# Nanobody mutations at a helix and strand of citrate lyase acyl carrier protein

A leucine on a helix otherwise rich in charged and polar residues lay at the center of the site examined here, on the citrate lyase acyl carrier protein from Sporomusaceae.

Target sequence: MVLQTTAQAGTLESSDVMITVSPLPAGSGVEMELTSVVMKQYGEQIRSLMLEMLQEAQLTDVKLLVNDRGALECTLRARLTTALRRSCDEA

Starting nanobody (VHH): QVQLVESGGGLVQPGRSLRLSCAASGYSGSILYMAWYRQAPGKQRELVASILKNGRTLYADSVKGRFTISRDNGKNTVYLQMNSLKPEDTAVYYCNVGYPGYWGQGTQVTVSS

Modelled complex:
Amino acid sequence: MVLQTTAQAGTLESSDVMITVSPLPAGSGVEMELTSVVMKQYGEQIRSLMLEMLQEAQLTDVKLLVNDRGALECTLRARLTTALRRSCDEA
Amino acid sequence: QVQLVESGGGLVQPGRSLRLSCAASGYSGSILYMAWYRQAPGKQRELVASILKNGRTLYADSVKGRFTISRDNGKNTVYLQMNSLKPEDTAVYYCNVGYPGYWGQGTQVTVSS
């Protein structure tokens, strides 16, 4: 998977998440900014899920902005999947 | 203050092995991601291998089958076992951990006759 451009998926509504993905220059690594209404309780689990999905996609130089409004795991997965697909489809 | 201590670099002949280590101290909470990057002279830094807290790994195609990444969660230490070394593996190897993200100072690996 090769990211082409910054892309976004989701909303800031209750129980949703907005995820923005941006390609970074080679060698930058993964950068993530997480804001969540459940940061204290689930912040580590959200970060771990995001990292797992990036690794499954074989992405190594990417920035994520994750603004979570209490999304379920299935919603988190769906929004990241969509954002990544949109980033790849922009040529 | 987070500190990353890298060790295990050196000069070796082709076909030999090295084991790199990177120990993280002062890191608050769980280290979710640990990785090795390398940068050869005149080239961009590239991922060599990464490992998540749950043990999932990713390798660059150029090192698959020769290098093995592992971690010791109890010591916040990541290792890179480098077998069958080639001159093309010559680079400065950098430890990277997250999150939050931190980078080591690098350790030189030189593979030469």
């Amino acid at each position: 998977m090769v990211l082409q451009t910054t892309a976004q998926a989701g909303t800031l509504e209750s129980s949703d998440v907005m995820i923005t993905v941006s390609p970074l220059p080679a060698g930058s690594g993964v950068e993530m900014e997480l804001t969540s209404v459940v940061m204290k309780q689930y912040g580590e689990q959200i970060r771990s899920l995001m990292l797992e999905m990036l690794q499954e996609a074989q992405l190594t130089d990417v920035k994520l902005l994750v603004n979570d409004r209490g999304a379920l795991e299935c919603t988190l997965r769906a929004r990241l999947t969509t954002a990544l697909r949109r980033s790849c489809d922009e040529a | 203050q987070v500190q990353l201590v890298e060790s295990g670099g050196g000069l070796v002949q082709p076909g030999r092995s090295l084991r790199l280590s990177c120990a993280a101290s002062g890191y608050s909470g769980s280290i979710l991601y640990m990785a090795w990057y390398r940068q050869a002279p005149g080239k961009q830094r590239e991922l060599v291998a990464s490992i998540l807290k749950n043990g999932r790994t990713l390798y660059a195609d150029s090192v698959k089958g020769r290098f093995t990444i592992s971690r010791d969660n109890g010591k916040n230490t990541v290792y890179l076992q480098m077998n069958s070394l080639k001159p093309e593996d010559t680079a400065v190897y950098y430890c990277n951990v997250g999150y939050p993200g931190y980078w080591g100072q690098g350790t030189q690996v030189t593979v030469s006759s």

Structures and changes in binding were all predicted computationally, and none was measured experimentally. Residues are numbered sequentially along each chain, not by an antibody scheme. Each design was made from, and compared with, the best nanobody so far, called the template.

Initially, all three CDRs touched that leucine, target L51. CDR2 continued along the helix toward target Q55, CDR3 reached the neighboring strand, and the framework met the loops around target G27 and T60.

## The helix face and neighboring strand

The first design was L32I+R56L+T57L. In CDR1, L32 had rested against target E44, R47 and L51; in CDR2, R56 had formed a salt bridge with target E56, and T57 had grazed Q55. The combination was computed to be favorable and became the template. I32 added target S48 to its contacts, L56 lay against target E52 and Q55 with a backbone hydrogen bond to the latter, and L57 remained peripheral. Broader packing may have outweighed the lost salt bridge, but no mutation was isolated.

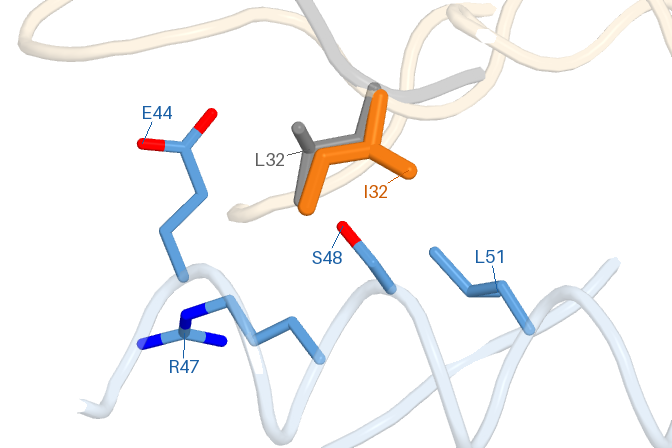
L32I, with the old side chain in gray, the new in orange, and target E44, R47, S48 and L51 in blue. Only one of the repeated predictions is pictured each time, with dashes for its possible hydrogen bonds; the discussion ignores those that don't recur across predictions.

Y99K replaced a CDR3 tyrosine that covered target E31, M32, R47 and L51. The calculation disfavored it. The lysine only brushed target V30, probably leaving unfilled the space between strand and helix.

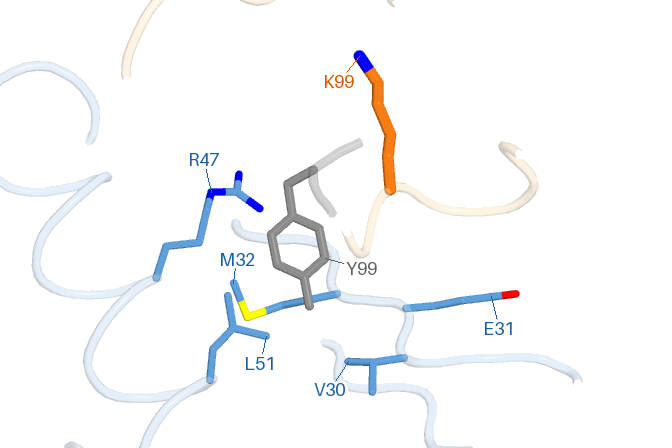
Y99K with target V30, E31, M32, R47 and L51.

Y33W+K53H altered a CDR1 tyrosine lying on target V30 and L51 and a CDR2 lysine paired with target E44. This design was strongly disfavored and yielded no reliable complex. The bulkier ring, the loss of positive charge or both could have been responsible.

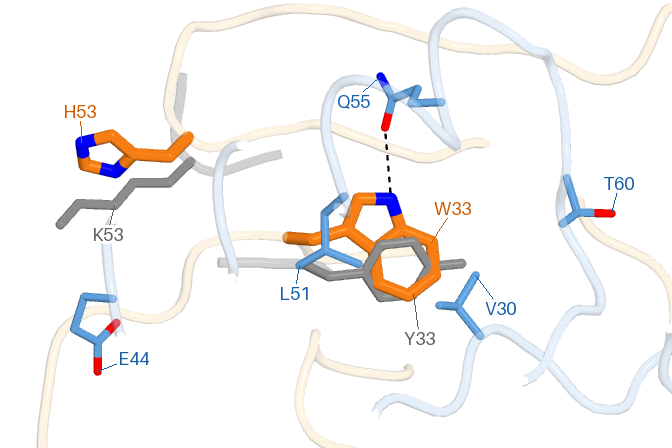
Y33W+K53H with target V30, E44, L51, Q55 and T60.

## CDR2 along the helix

S50L replaced a serine hydrogen-bonded to target Q55. It was computed to be highly unfavorable, and the nanobody could not be placed with confidence. Leucine lacks a hydroxyl and may have been too large for this polar contact.

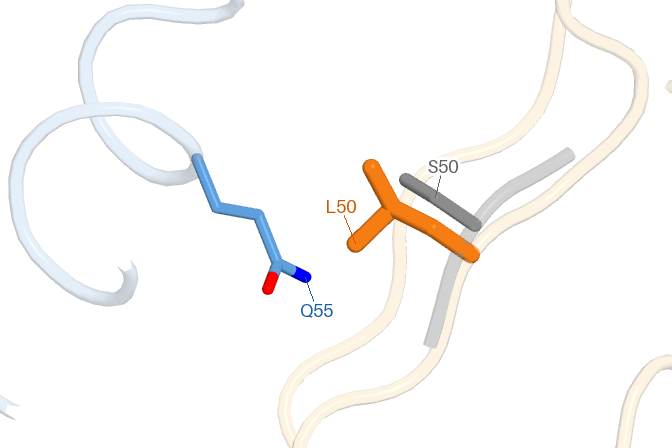
S50L beside target Q55.

In L58K, lysine took the place of a leucine resting on target Q55 and Q58. The calculation strongly disfavored the change and gave no dependable binding geometry. A charge was perhaps costly where a nonpolar side chain had covered the glutamines.

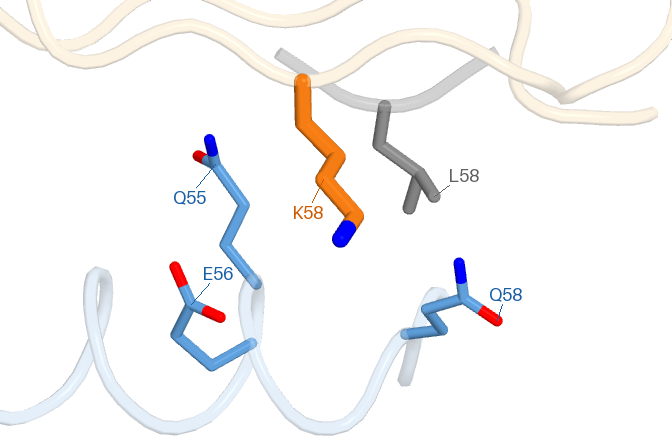
L58K with target Q55, E56 and Q58.

K53R exchanged the basic residue in the salt bridge with target E44. It was favored by the calculation and carried forward. Arginine kept the bridge and added a hydrogen bond to target S48, so its broader guanidinium group may have helped in this template. Elsewhere, binder Y37 gained a hydrogen bond to target D61, while binder S30 lost one to E44.

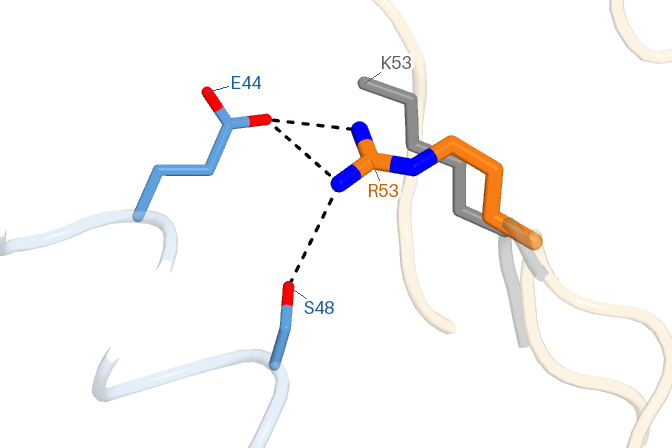
K53R with target E44 and S48.

I32L+R53K+L58I combined two reversions with a leucine isomer. Binder I32 had contacted target S48 and L51, R53 had bonded to E44 and S48, and L58 had covered Q55 and Q58. The result was computed to be very unfavorable. All three replacements still touched the target, but K53 lacked the S48 bond, and framework Y37 lost its packing on target G29 and its D61 bond. These modest shifts did not readily explain so large a penalty.

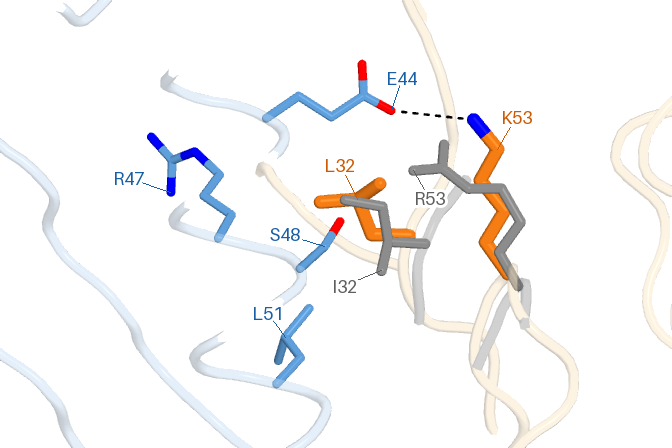
I32L+R53K with target E44, R47, S48 and L51.

L56H changed the leucine that lay along target E52 and Q55. The mutation was strongly disfavored. Histidine retained only the E52 contact, and binder positions 50 and 56 both lost backbone hydrogen bonds to Q55, suggesting that CDR2 sat less well on the helix.

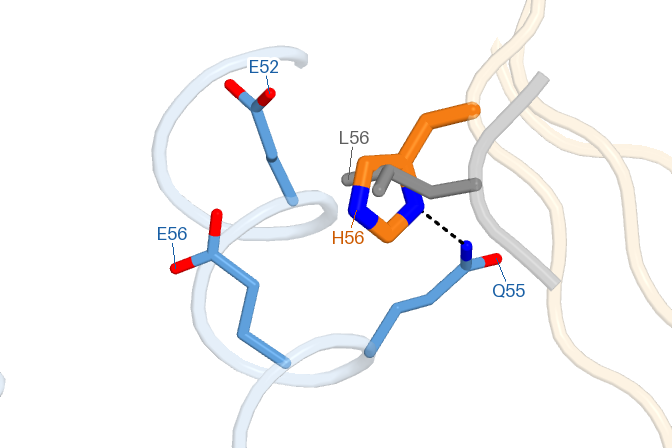
L56H with target E52, Q55 and E56.

## CDR1 and CDR3 around the central leucine

Y33I substituted a branched aliphatic group for the ring resting on target V30. The calculation disfavored it heavily. Isoleucine scarcely reached target L51 and Q55, and binder Y37 lost its contacts with target G29, T60 and D61. The ring may therefore have helped seat the framework too.

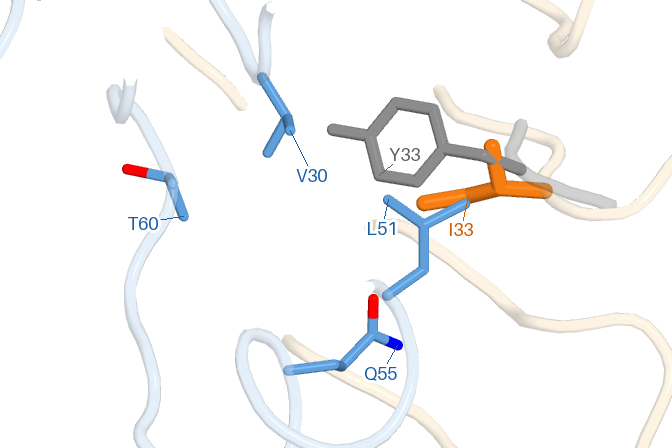
Y33I with target V30, L51, Q55 and T60.

Next, I32P replaced the isoleucine touching target S48 and L51. It was computed to be highly unfavorable. Proline only skimmed target E44, S48 and L51, although binder Y27 gained a hydrogen bond to E44. Its short, rigid ring probably covered too little of the helix.

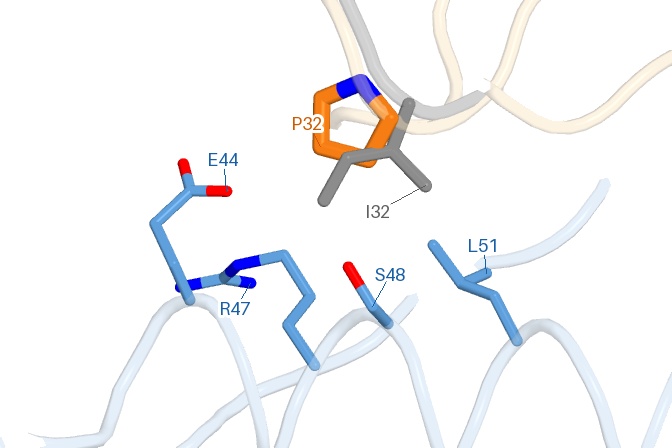
I32P with target E44, R47, S48 and L51.

G98E+Y99M changed a CDR3 glycine with no consistent contact and the tyrosine lying on target M32, R47 and L51. The pair was favored and became the template. E98 formed a salt bridge with target R47, packed against L51 and made a main-chain hydrogen bond with M32, whereas M99 made no stable contact. Binder S30 also gained backbone hydrogen bonds to target E44 and R47. Glutamate appeared to take over the tyrosine's role between strand and helix, though neither mutation was tested alone.

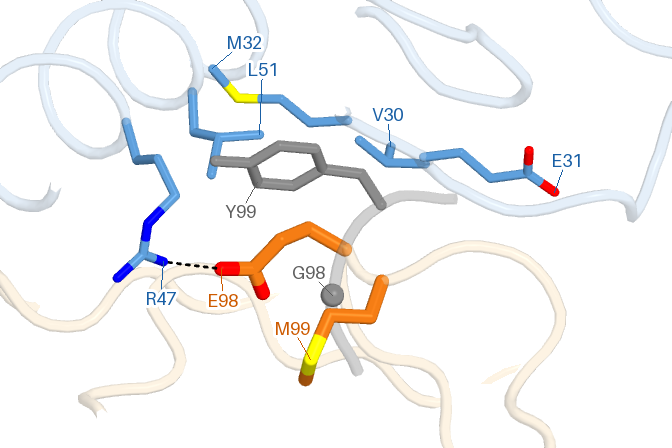
G98E+Y99M with target V30, E31, M32, R47 and L51, the old binder superimposed on the new pose.

Y33N put a small amide in place of the ring spanning target V30 and L51. It was strongly disfavored by the calculation, and no trustworthy complex emerged. Asparagine was presumably too short and polar for this hydrophobic patch.

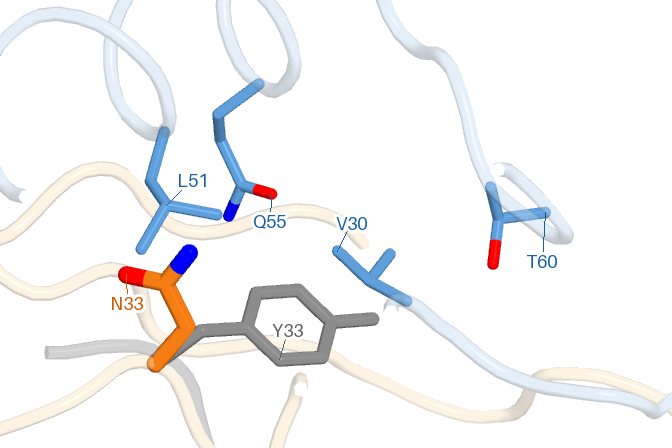
Y33N, overlaid on the template's pose, with target V30, L51, Q55 and T60.

## CDR1 and CDR2 across the helix

R53N shortened the side chain bonded to target E44 and S48. The computed effect was neutral, and the template kept arginine. Asparagine made only glancing contact with E44, but binder S30 now packed against that glutamate, perhaps compensating. The arginine's bonds thus seemed dispensable in this template.

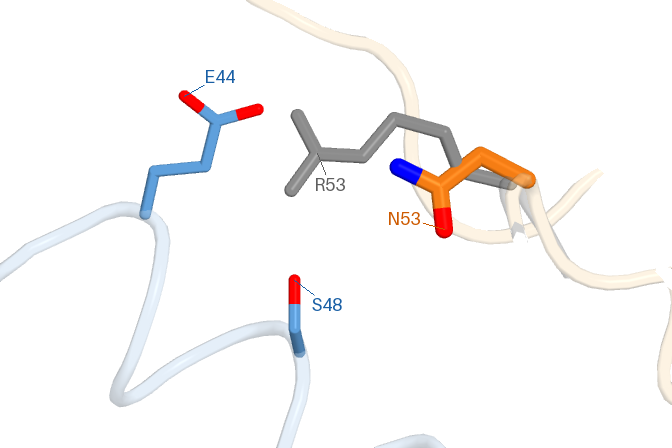
R53N with target E44 and S48.

With I32Y, an aromatic ring replaced the isoleucine on target R47 and L51. The change was computed to be unfavorable. Tyrosine touched target R47, S48 and L51 and hydrogen-bonded to E44, but binder S30 and R53 lost their bonds to E44. The larger residue may have displaced its neighbors.

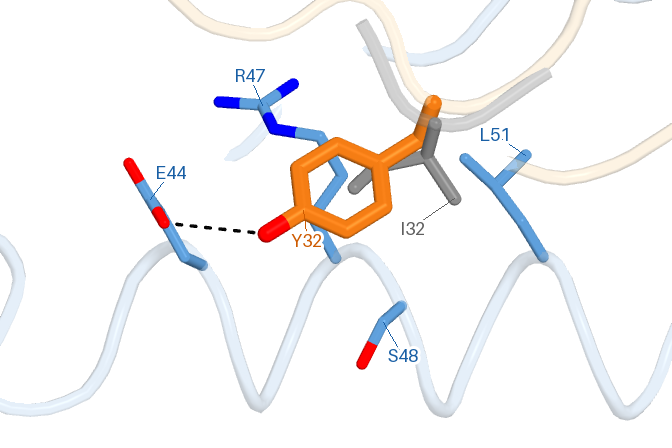
I32Y with target E44, R47, S48 and L51.

I32L+R53K+L56N altered residues that contacted, respectively, target R47 and L51, E44 and S48, and Q55. The calculation disfavored this design. L32 touched more of the helix, but K53 lacked the S48 bond, and N56 kept its backbone bond to Q55 without packing there. Binder S50 also lost its backbone bond to Q55, so a looser fit at that glutamine was one possible cause.

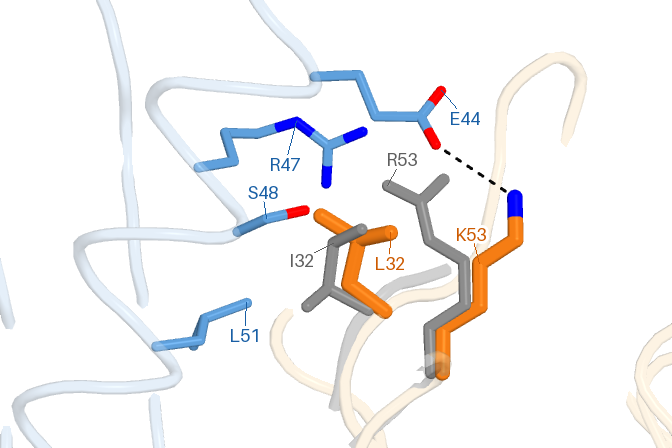
I32L+R53K beside target E44, R47, S48 and L51.

Y33I+L56I introduced isoleucine for both the tyrosine on target V30 and L51 and the leucine on target Q55. It was computed to be very unfavorable, leaving the nanobody's placement uncertain. Y33I alone had been costly in an earlier template and may have sufficed here.

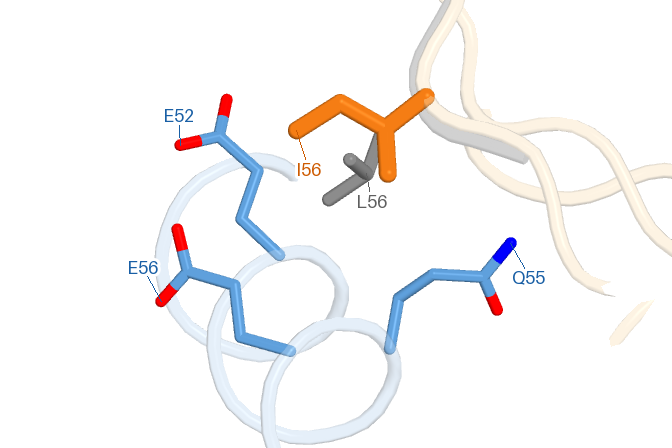
L56I, overlaid on the template's pose, with target E52, Q55 and E56.

S30T+Y33N+L52M changed the serine backbone-bonded to target E44 and R47, the tyrosine on V30 and L51, and a leucine lying across target L51, E52 and Q55. The design was strongly disfavored and produced no credible complex. Because Y33N alone had behaved likewise, little could be inferred about the other two mutations.

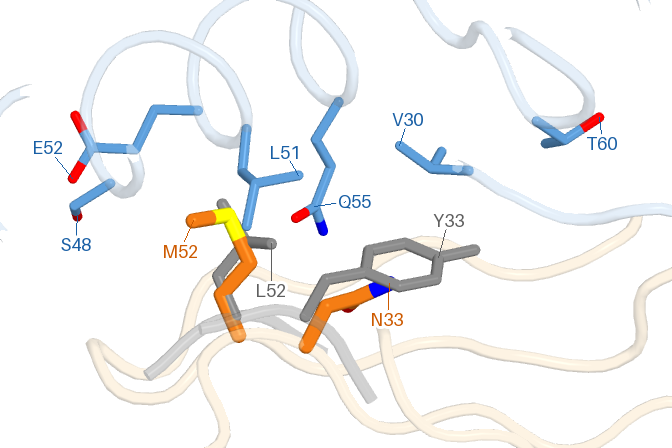
Y33N+L52M with target V30, S48, L51, E52, Q55 and T60.

L52K introduced a charge at the leucine covering target L51, E52 and Q55. The calculation strongly disfavored it and gave no reliable bound arrangement. Despite the nearby target glutamate, burying lysine beside L51 was probably costly.

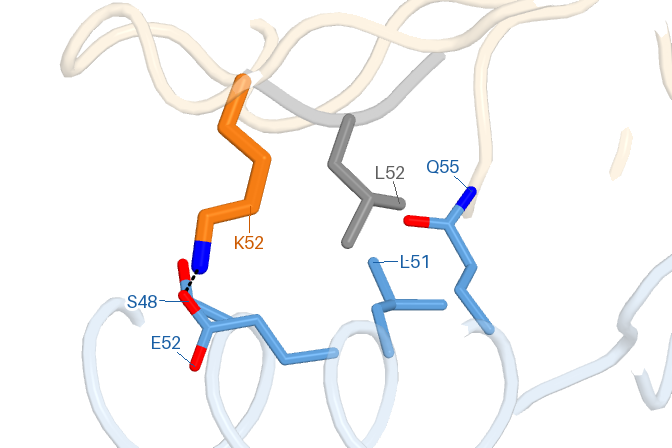
L52K with target S48, L51, E52 and Q55.

## The whole interface

The best design carried L32I+K53R+R56L+T57L+G98E+Y99M. It was computed to be far more favorable than the starting nanobody, and its interface was predicted with confidence.

Final sequence: QVQLVESGGGLVQPGRSLRLSCAASGYSGSIIYMAWYRQAPGKQRELVASILRNGLLLYADSVKGRFTISRDNGKNTVYLQMNSLKPEDTAVYYCNVEMPGYWGQGTQVTVSS

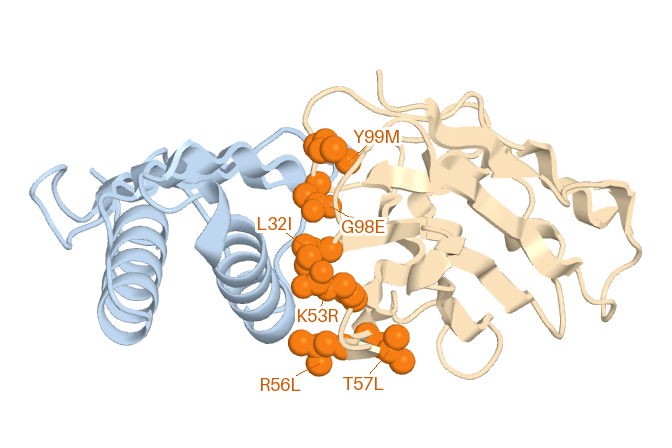
The final complex, with the target in pale blue, the binder in pale orange and side chains that differ from the start as orange spheres.

The predictions favored hydrophobic cover over target L51 and V30, supplied by binder I32, Y33 and L52. Around target Q55, they favored a small hydrogen-bonding residue at binder position 50, with leucines at 56 and 58. Charges suited positions with a well-placed partner: binder E98, introduced with M99, faced target R47, and binder R53 faced E44, although asparagine served about equally there. Framework Y37, R45, L47 and W103 contacted the target loops but were never varied.

The mutations to avoid, by these predictions, were lysine at binder positions 52, 58 or 99, leucine at 50, histidine at 56, and proline or tyrosine at 32. Every design that replaced binder Y33 was strongly disfavored.